Mutations in a minibinder designed against an ArsR family regulator

The target was an ArsR family transcriptional regulator from Actinomycetes.

Target sequence: MDAEPGLAEAAQLFKVLGNESRLGLLQLIGAEPRTVGALVEATGMSQPLVSQHLRTLRQGGLVTASRAGKEVTYRLVDHHVAHVIADALIHVREPVAAESADETPSHSAQSEHKETA

Starting binder sequence: SIDPEFKARIERLANKAAREAKAAFVPVSEAEIQSLAKRAAALISKGNPSKLEDELEKMSIDEMETFDMIYWEGKEYFEKNGLGEEAQ

Folding the sequences together gives this model.
């Protein structure tokens, strides 16, 4: 029995994304490539913590780093990361649809809706 | 001279960074992390921030991220405790 290719990798990706500070860093990096110092300034986070998150993001395959002389700049590996984050933000801002009484009698016999919108 | 409490703090930070590098499977050896810690302590205690960028330029990305976990917290400790000081 074959598992769907990429599901394990995608699940790991979402574990890496599941941190508010890392999402914020990714939004900043998605707008333009950034140095650690620029990220510290923009977020107010301590530099040890920013660098630890950047390591997590880099090892998770979400950002790359490149050196040009004395500067190291982080950028998204691709546009898919930016799109995933943007879509998640859109989704959470949408009103939650109410579960309403549009059930048919045949399949509602096993269910009880205790929740209301 | 290097204050013994500052040196001990740097060593604890290096040990923490080593545990984090091992957990993250980053290819920075324990010997390399100790070298980074010694370099961080020297930069902090001598008060020579203009050389920080020169030191960072010599580091790989993995080393720089590890170094950041030691240097900035060590510097904060050093300054908070007045070790950089008017003592000389």
């Amino acid at each position: 029995m074959d598992a769907e290719p990429g599901l394990a990798e995608a699940a790991q990706l979402f574990k890496v994304l599941g941190n508010e500070s890392r999402l914020g860093l990714l939004q900043l990096i998605g707008a333009e490539p950034r140095t650690v110092g620029a990220l510290v300034e923009a977020t107010g986070m301590s530099q040890p913590l920013v660098s630890q998150h950047l390591r997590t993001l880099r090892q998770g395959g979400l950002v790359t780093a490149s050196r040009a002389g004395k500067e190291v700049t982080y950028r998204l590996v691709d546009h898919h990361v930016a799109h995933v984050i943007a879509d998640a933000l859109i989704h959470v801002r949408e009103p939650v649809a109410a579960e309403s009484a549009d059930e048919t009698p045949s399949h509602s016999a096993q269910s009880e809706h205790k929740e209301t919108a | 001279s290097i204050d013994p409490e500052f040196k001990a703090r740097i060593e604890r930070l290096a040990n923490k960074a080593a545990r984090e590098a091992k957990a993250a499977f980053v290819p920075v050896s324990e010997a390399e992390i100790q070298s980074l810690a010694k370099r961080a302590a020297a930069l902090i205690s001598k008060g020579n921030p203009s050389k920080l960028e020169d030191e960072l330029e010599k580091m790989s990305i993995d080393e720089m991220e590890t170094f950041d976990m030691i240097y900035w917290e060590g510097k904060e400790y050093f300054e908070k405790n007045g070790l950089g000081e008017e003592a000389q």

All structures and binding outcomes here were predicted by modelling the interface, and none was measured.

The first mutant, p.Met59Phe, was predicted to diminish binding sharply relative to its parent, the starting design. Met59, in the loop between binder helices 3 and 4, had made a backbone hydrogen bond with target Arg67. With phenylalanine there, the binder could not be placed reliably. A backbone bond does not require methionine, so the rigid ring may instead have disturbed the loop. The parent was kept.

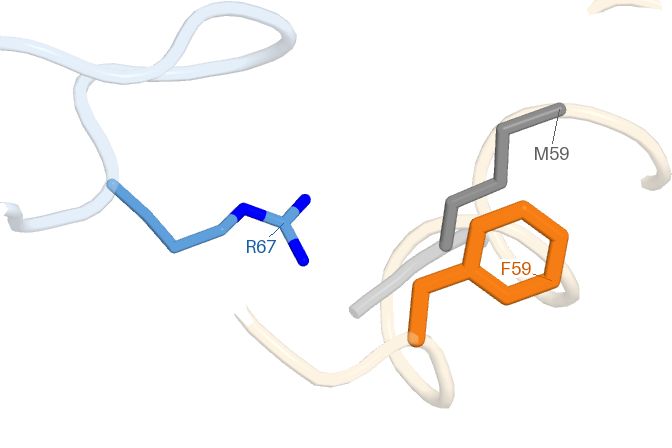
The binder mutation p.Met59Phe beside target Arg67, with the old side chain in gray, the new one in orange and target residues in blue. Dashes in these pictures mark polar contacts in a single prediction; the discussion ignores those that don't recur across predictions.

Combining p.Glu57Lys with p.Met69Ser greatly diminished predicted binding. In the parent, Glu57 on helix 3 lay against target Gly69 and Lys70, and Met69 on helix 4 against target Gln52 and Arg55. The mutant gave no trustworthy complex and was dropped. A positive charge near Lys70 or the loss of methionine's packing surface could have been responsible.

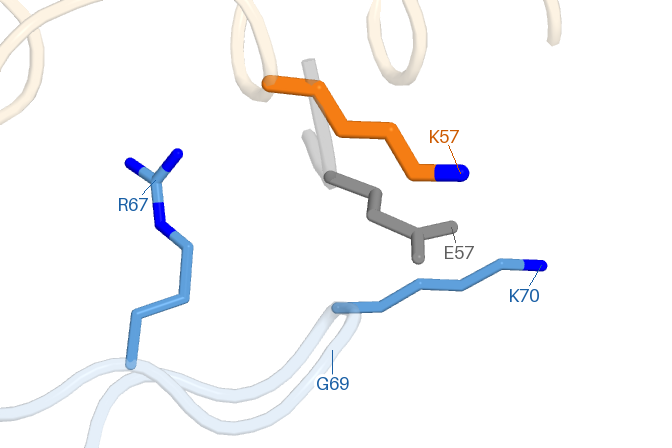
The p.Glu57Lys site with target Arg67, Gly69 and Lys70.

The mutation p.Thr66Glu was predicted to diminish binding severely. Thr66, on binder helix 4, had formed a hydrogen bond with target Arg55, and the mutant's bound position was uncertain. Glutamate can pair with arginine, but its extra length, or its charge on an already acidic helix, may have been unsuitable here. Threonine stayed.

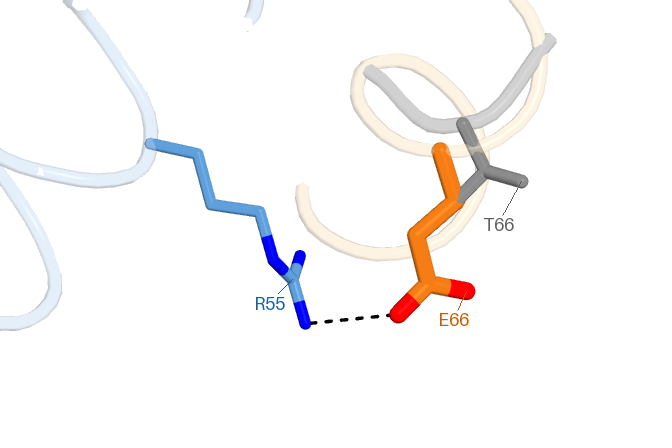
Binder p.Thr66Glu next to target Arg55.

Together, p.Ala21Lys and p.Glu65Asp strongly diminished modelled binding. Ala21 on binder helix 1 had only grazed target Arg55. Glu65 on helix 4 had rested against Arg55, formed salt bridges with it and target Arg58, and hydrogen bonded to target Tyr74. No dependable complex emerged, and the pair was discarded. Lysine might have repelled Arg55, or aspartate might have fallen short of its partners.

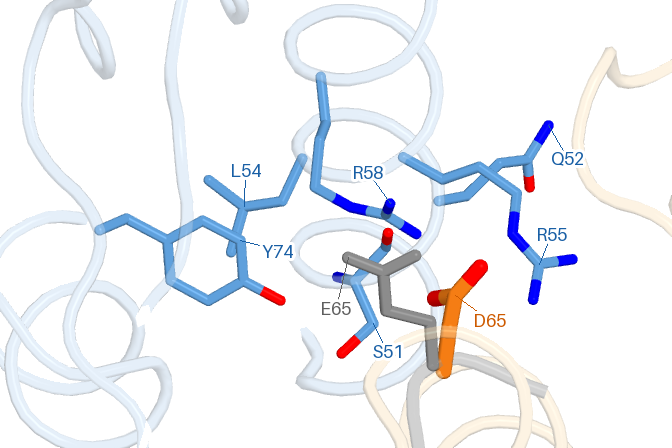
The p.Glu65Asp site, with the mutant laid onto the parent's pose, among target Ser51, Gln52, Leu54, Arg55, Arg58 and Tyr74.

On its own, p.Glu65Asp was predicted to diminish binding greatly, so it did not need the lysine to do harm. Again the binder had no reliable placement. Aspartate keeps the charge but is a methylene shorter, which suggested that reach mattered for engaging target Arg55, Arg58 and Tyr74. The parent kept Glu65.

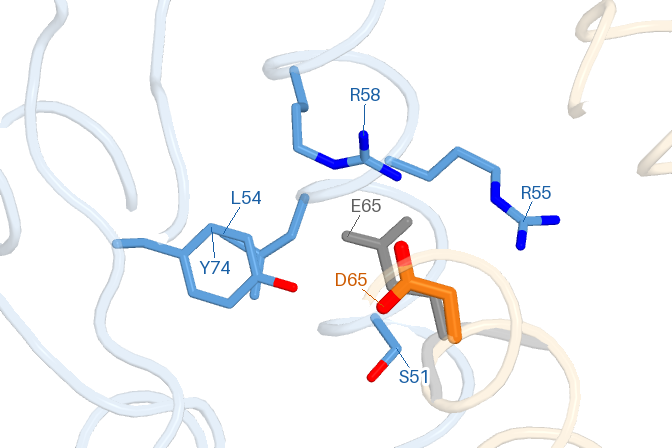
The lone p.Glu65Asp mutation laid onto the parent's pose, with target Ser51, Leu54, Arg55, Arg58 and Tyr74.

The mutation p.Glu57Ala was predicted to boost binding. Where the glutamate on binder helix 3 had lain against target Gly69 and Lys70, alanine only brushed target Arg67 and Lys70. Lighter contact did not readily explain the gain. Alanine favors helices and may have steadied this one, or spared the cost of confining a flexible, charged side chain. This mutant became the parent.

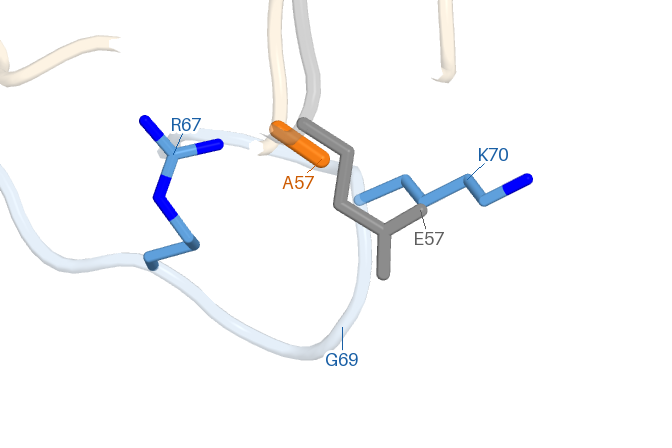
Binder p.Glu57Ala near target Arg67, Gly69 and Lys70.

With p.Ala21Thr, predicted binding diminished. Ala21 on binder helix 1 had been in marginal contact with target Arg55, whereas threonine made a backbone hydrogen bond with target Gln12. Binder Leu13 gained packing against target Pro48, and binder Ala17 and Phe25 against target Thr56. However, binder Glu20, Val26 and Asp68 lost their packing against target Gln52, Arg55 and Gln47, respectively. The branched side chain seemed to have shifted the binder into a less favorable position, and it was not kept.

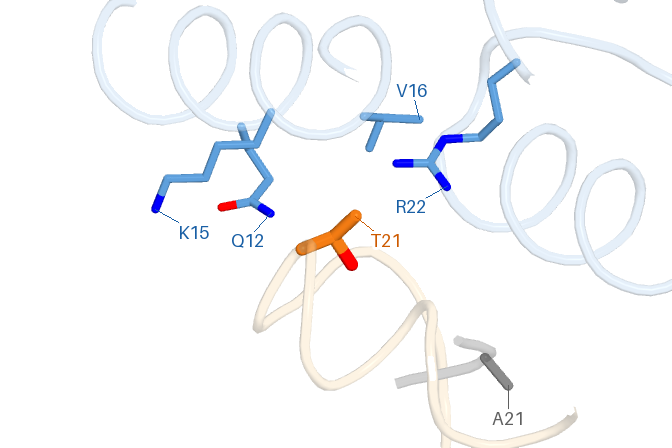
The p.Ala21Thr site, with the parent laid onto the mutant's pose, near target Gln12, Lys15, Val16 and Arg22.

A mutant carrying p.Glu20Val and p.Glu73Asp showed steeply diminished binding in the prediction. Glu20 on binder helix 1 had leaned on target Gln52, and Glu73 on helix 4 had just reached target Pro48. The modelled complex was too uncertain to interpret. Valine removes a charge and suits helices poorly, but this pair alone could not assign blame. The parent was unchanged.

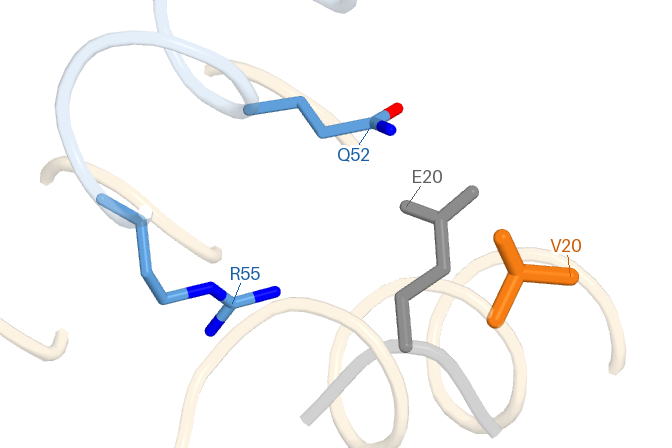
Binder p.Glu20Val laid onto the parent's pose, with target Gln52 and Arg55.

Pairing p.Leu56Met with p.Glu73Asp was predicted to boost binding. On binder helix 3, Leu56 had made a backbone hydrogen bond with target Arg67, which Met56 only skimmed. On helix 4, Asp73 settled against target Pro48, where glutamate had made faint contact. That closer fit may have helped, although neither mutation was isolated. The result also cast suspicion on valine in the preceding mutant. Met56 and Asp73 joined Ala57 in the new parent.

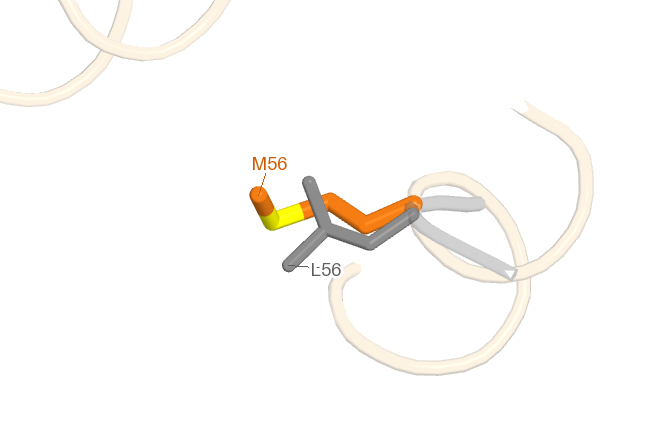
The p.Leu56Met site, with no target residue near enough to be drawn.

The combination of p.Ala24Val and p.Phe25Leu greatly diminished computed binding. At the end of binder helix 1, valine sat against target Arg55 as alanine had. In the adjoining loop, leucine lost phenylalanine's glancing contact with target Gln59, and farther away binder Met64 lost its packing against target Tyr74. Reshaping this corner may have disturbed the seating of helix 4. Neither mutation was retained.

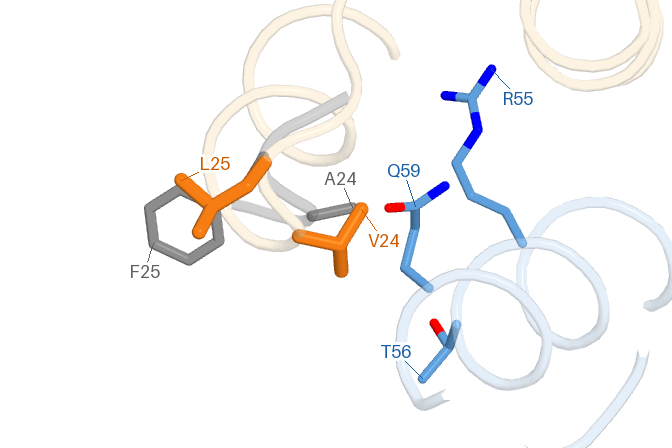
Binder p.Ala24Val and p.Phe25Leu with target Arg55, Thr56 and Gln59.

The mutation p.Trp72Tyr was predicted to diminish binding by a wide margin. Tyrosine on binder helix 4 still lay against target Gln47 and Pro48, so the contact partners did not explain the loss. The larger tryptophan ring system may have covered the proline more completely. Trp72 stayed.

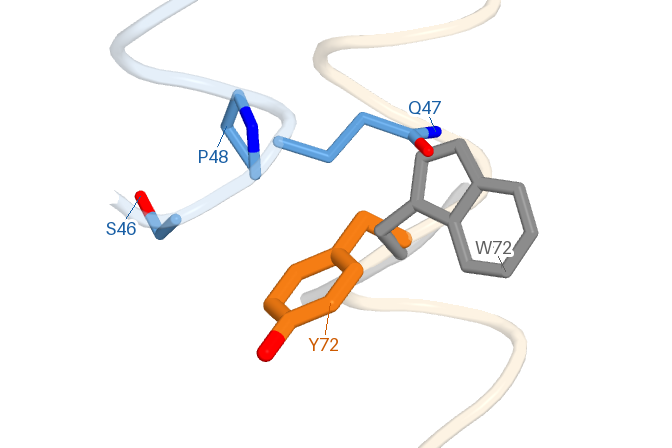
The p.Trp72Tyr site beside target Ser46, Gln47 and Pro48.

When p.Ala21Thr was combined with p.Asp68Arg, predicted binding diminished sharply. Binder Thr21 traded alanine's faint contact with target Arg55 for equally faint ones with target Gln12, Arg22 and Thr56. Asp68 on helix 4 had packed against and hydrogen bonded to target Gln47 and Ser51. Arginine kept the Gln47 bond and lay against target Val36 and Ser51, but lost the Ser51 bond. Binder Met69 gained packing with target Pro48, while target Arg55 lost its packing with binder Val26 and its backbone hydrogen bond with binder Asp62. Binder Met64 no longer rested on target Tyr74. The long, positive side chain may have unsettled the interface, though Thr21 had already been unfavorable in an earlier parent. The pair was dropped.

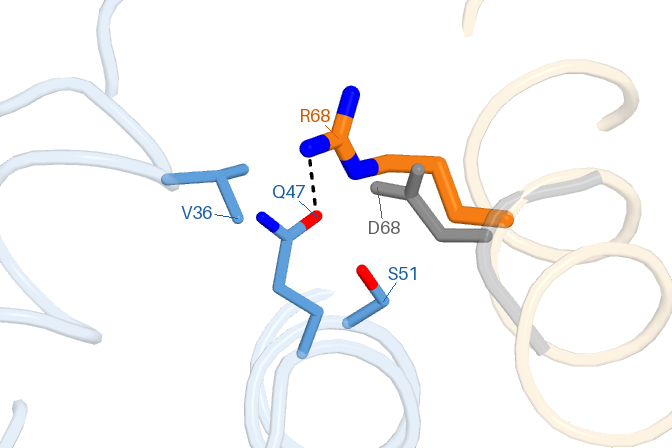
Binder p.Asp68Arg among target Val36, Gln47 and Ser51.

For p.Phe25Tyr, the prediction was greatly diminished binding. Phe25, in the loop after binder helix 1, had scarcely touched target Gln59, yet the added hydroxyl left no credible bound arrangement. So slight a contact could not explain this, and phenylalanine may instead have supported the binder's own fold. It was kept.

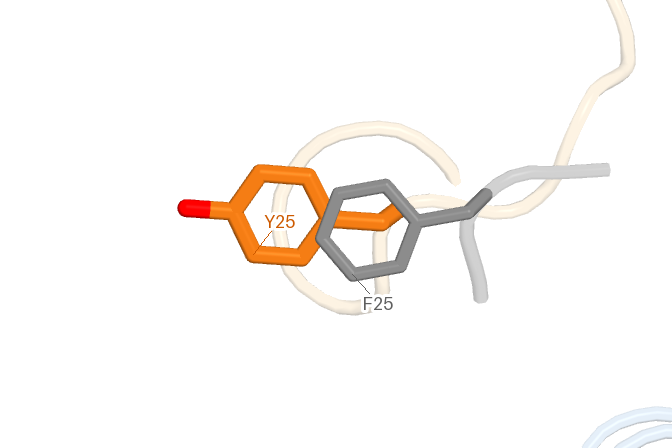
Binder p.Phe25Tyr laid onto the parent's pose, with no target residue close enough to show.

Introducing p.Asp68Leu severely diminished modelled binding. Leucine resembles aspartate in its branching, but its side chain cannot make the hydrogen bonds that binder Asp68 had made with target Gln47 and Ser51. The mutant could not be positioned with confidence and was set aside. Taken with the arginine mutant, it suggested that this polar patch preferred a short hydrogen bond acceptor.

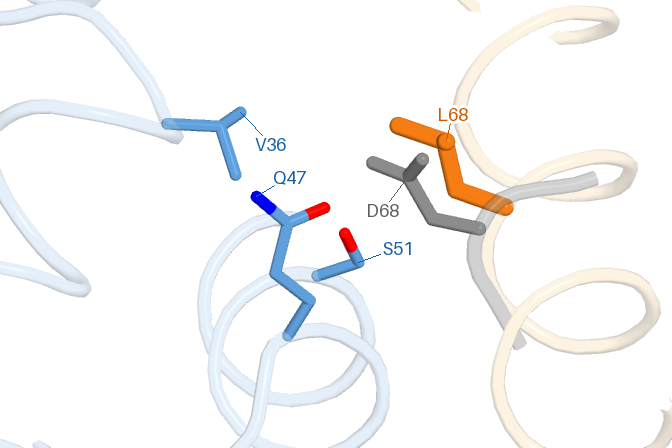
The p.Asp68Leu site with target Val36, Gln47 and Ser51.

The mutations p.Glu20Ala and p.Phe25Ile were together predicted to diminish binding strongly. In this parent, Glu20 rested against target Gln52 and formed a salt bridge with target Arg55, whereas alanine made no persistent contact. Binder Ile25 grazed target Gln59 much as phenylalanine had. Binder Asp62 gained a hydrogen bond to Gln59, but binder Ala57 and Met64 lost the packing they had in the parent against target Lys70 and Tyr74, respectively. The missing salt bridge was a plausible cause, though the loop mutation could also have contributed. The parent stood.

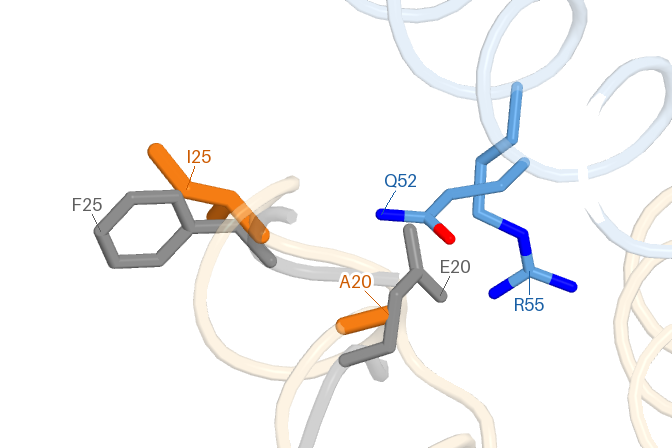
Binder p.Glu20Ala and p.Phe25Ile with target Gln52 and Arg55.

With p.Ala24Tyr and p.Val26Glu, computed binding was greatly diminished. Binder Ala24 had sat against target Arg55, while tyrosine met target Thr56 instead. Val26 in the binder loop had packed against target Arg55 and Gln59, but glutamate found no lasting partner, although neighboring Phe25 now rested on Gln59. Added bulk or the loss of a compact nonpolar group may have drawn this segment away from Arg55. Both mutations were discarded.

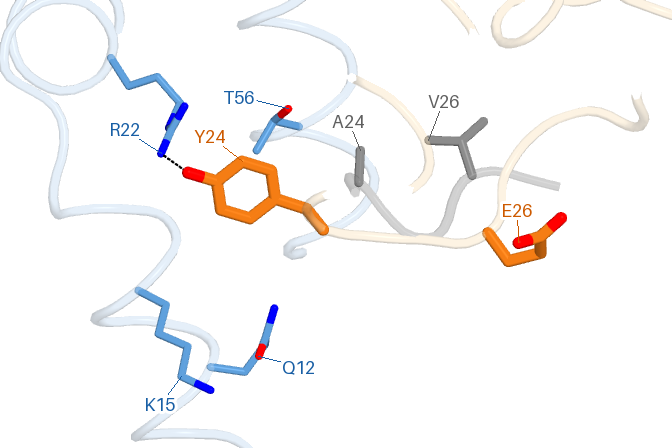
The p.Ala24Tyr and p.Val26Glu sites, with the parent laid onto the mutant's pose, near target Gln12, Lys15, Arg22 and Thr56.

The mutation p.Asp73Leu was predicted to diminish binding sharply. Leucine on binder helix 4 kept aspartate's contact with target Pro48, and the differences lay elsewhere. Binder Leu13 and Ala17 gained packing against target Gln52, and binder Val26 exchanged its packing against target Arg55 for a backbone hydrogen bond. Binder Met64 lost its packing with target Tyr74, and binder Glu65 its salt bridge with Arg55. A hydrophobic residue at this edge may have tilted the binder at the expense of central contacts. Asp73 was retained.

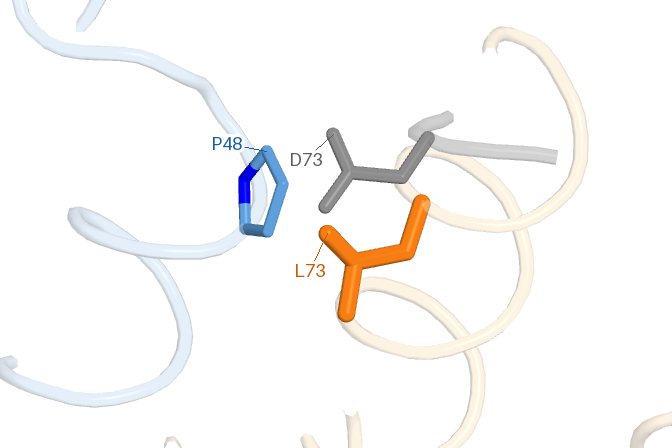
Binder p.Asp73Leu beside target Pro48.

The best design overall carried p.Leu56Met, p.Glu57Ala and p.Glu73Asp, which together were predicted to boost binding over the starting design. Its interface was modelled with confidence.

Final binder sequence: SIDPEFKARIERLANKAAREAKAAFVPVSEAEIQSLAKRAAALISKGNPSKLEDEMAKMSIDEMETFDMIYWDGKEYFEKNGLGEEAQ

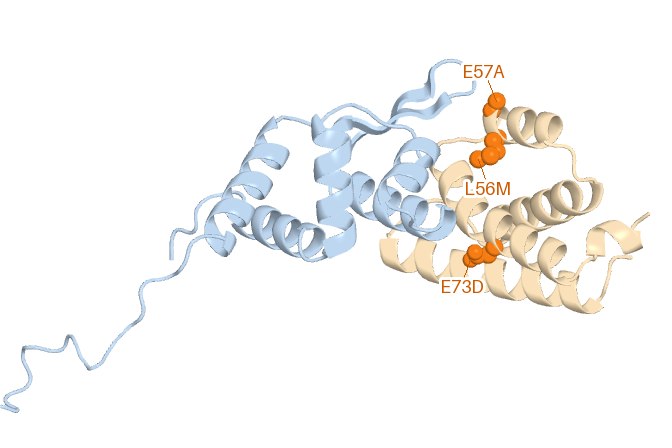
The whole final complex, with the target in pale blue, the binder in pale orange and the side chains that differ from the start as orange spheres.

The predictions favored a binder whose helix 4 presented acidic and polar groups of the proper length to target Arg55 and Arg58. Binder Glu65 bridged these arginines and reached target Tyr74, Asp62 paired with Arg58, and Thr66 hydrogen bonded to Arg55. Farther along, binder Asp68 suited target Gln47 and Ser51, while the large aromatic Trp72 and the short, acidic Asp73 met target Pro48. Nonpolar packing came from binder Ile61 and Met64 around target Val72, and from binder Met69 against target Gln52 and Arg55, although none of these, nor Asp62, was mutated alone.

On one flank, the favored binder enclosed target Arg55 with acidic Glu20, small Ala24 and nonpolar Val26, keeping Ala21 and Phe25 nearby. On the other, it had flexible Met59 at target Arg67, and Glu53, Asp54 and small Ala57 around target Lys70. The predictions argued against shortening Glu65, shrinking Trp72, enlarging Ala21, and placing phenylalanine at 59, glutamate at 66 or leucine at 68 or 73. Even conservative replacements, such as tyrosine for Phe25, carried large predicted costs, so matching a side chain's general chemistry appeared insufficient without matching its size and reach.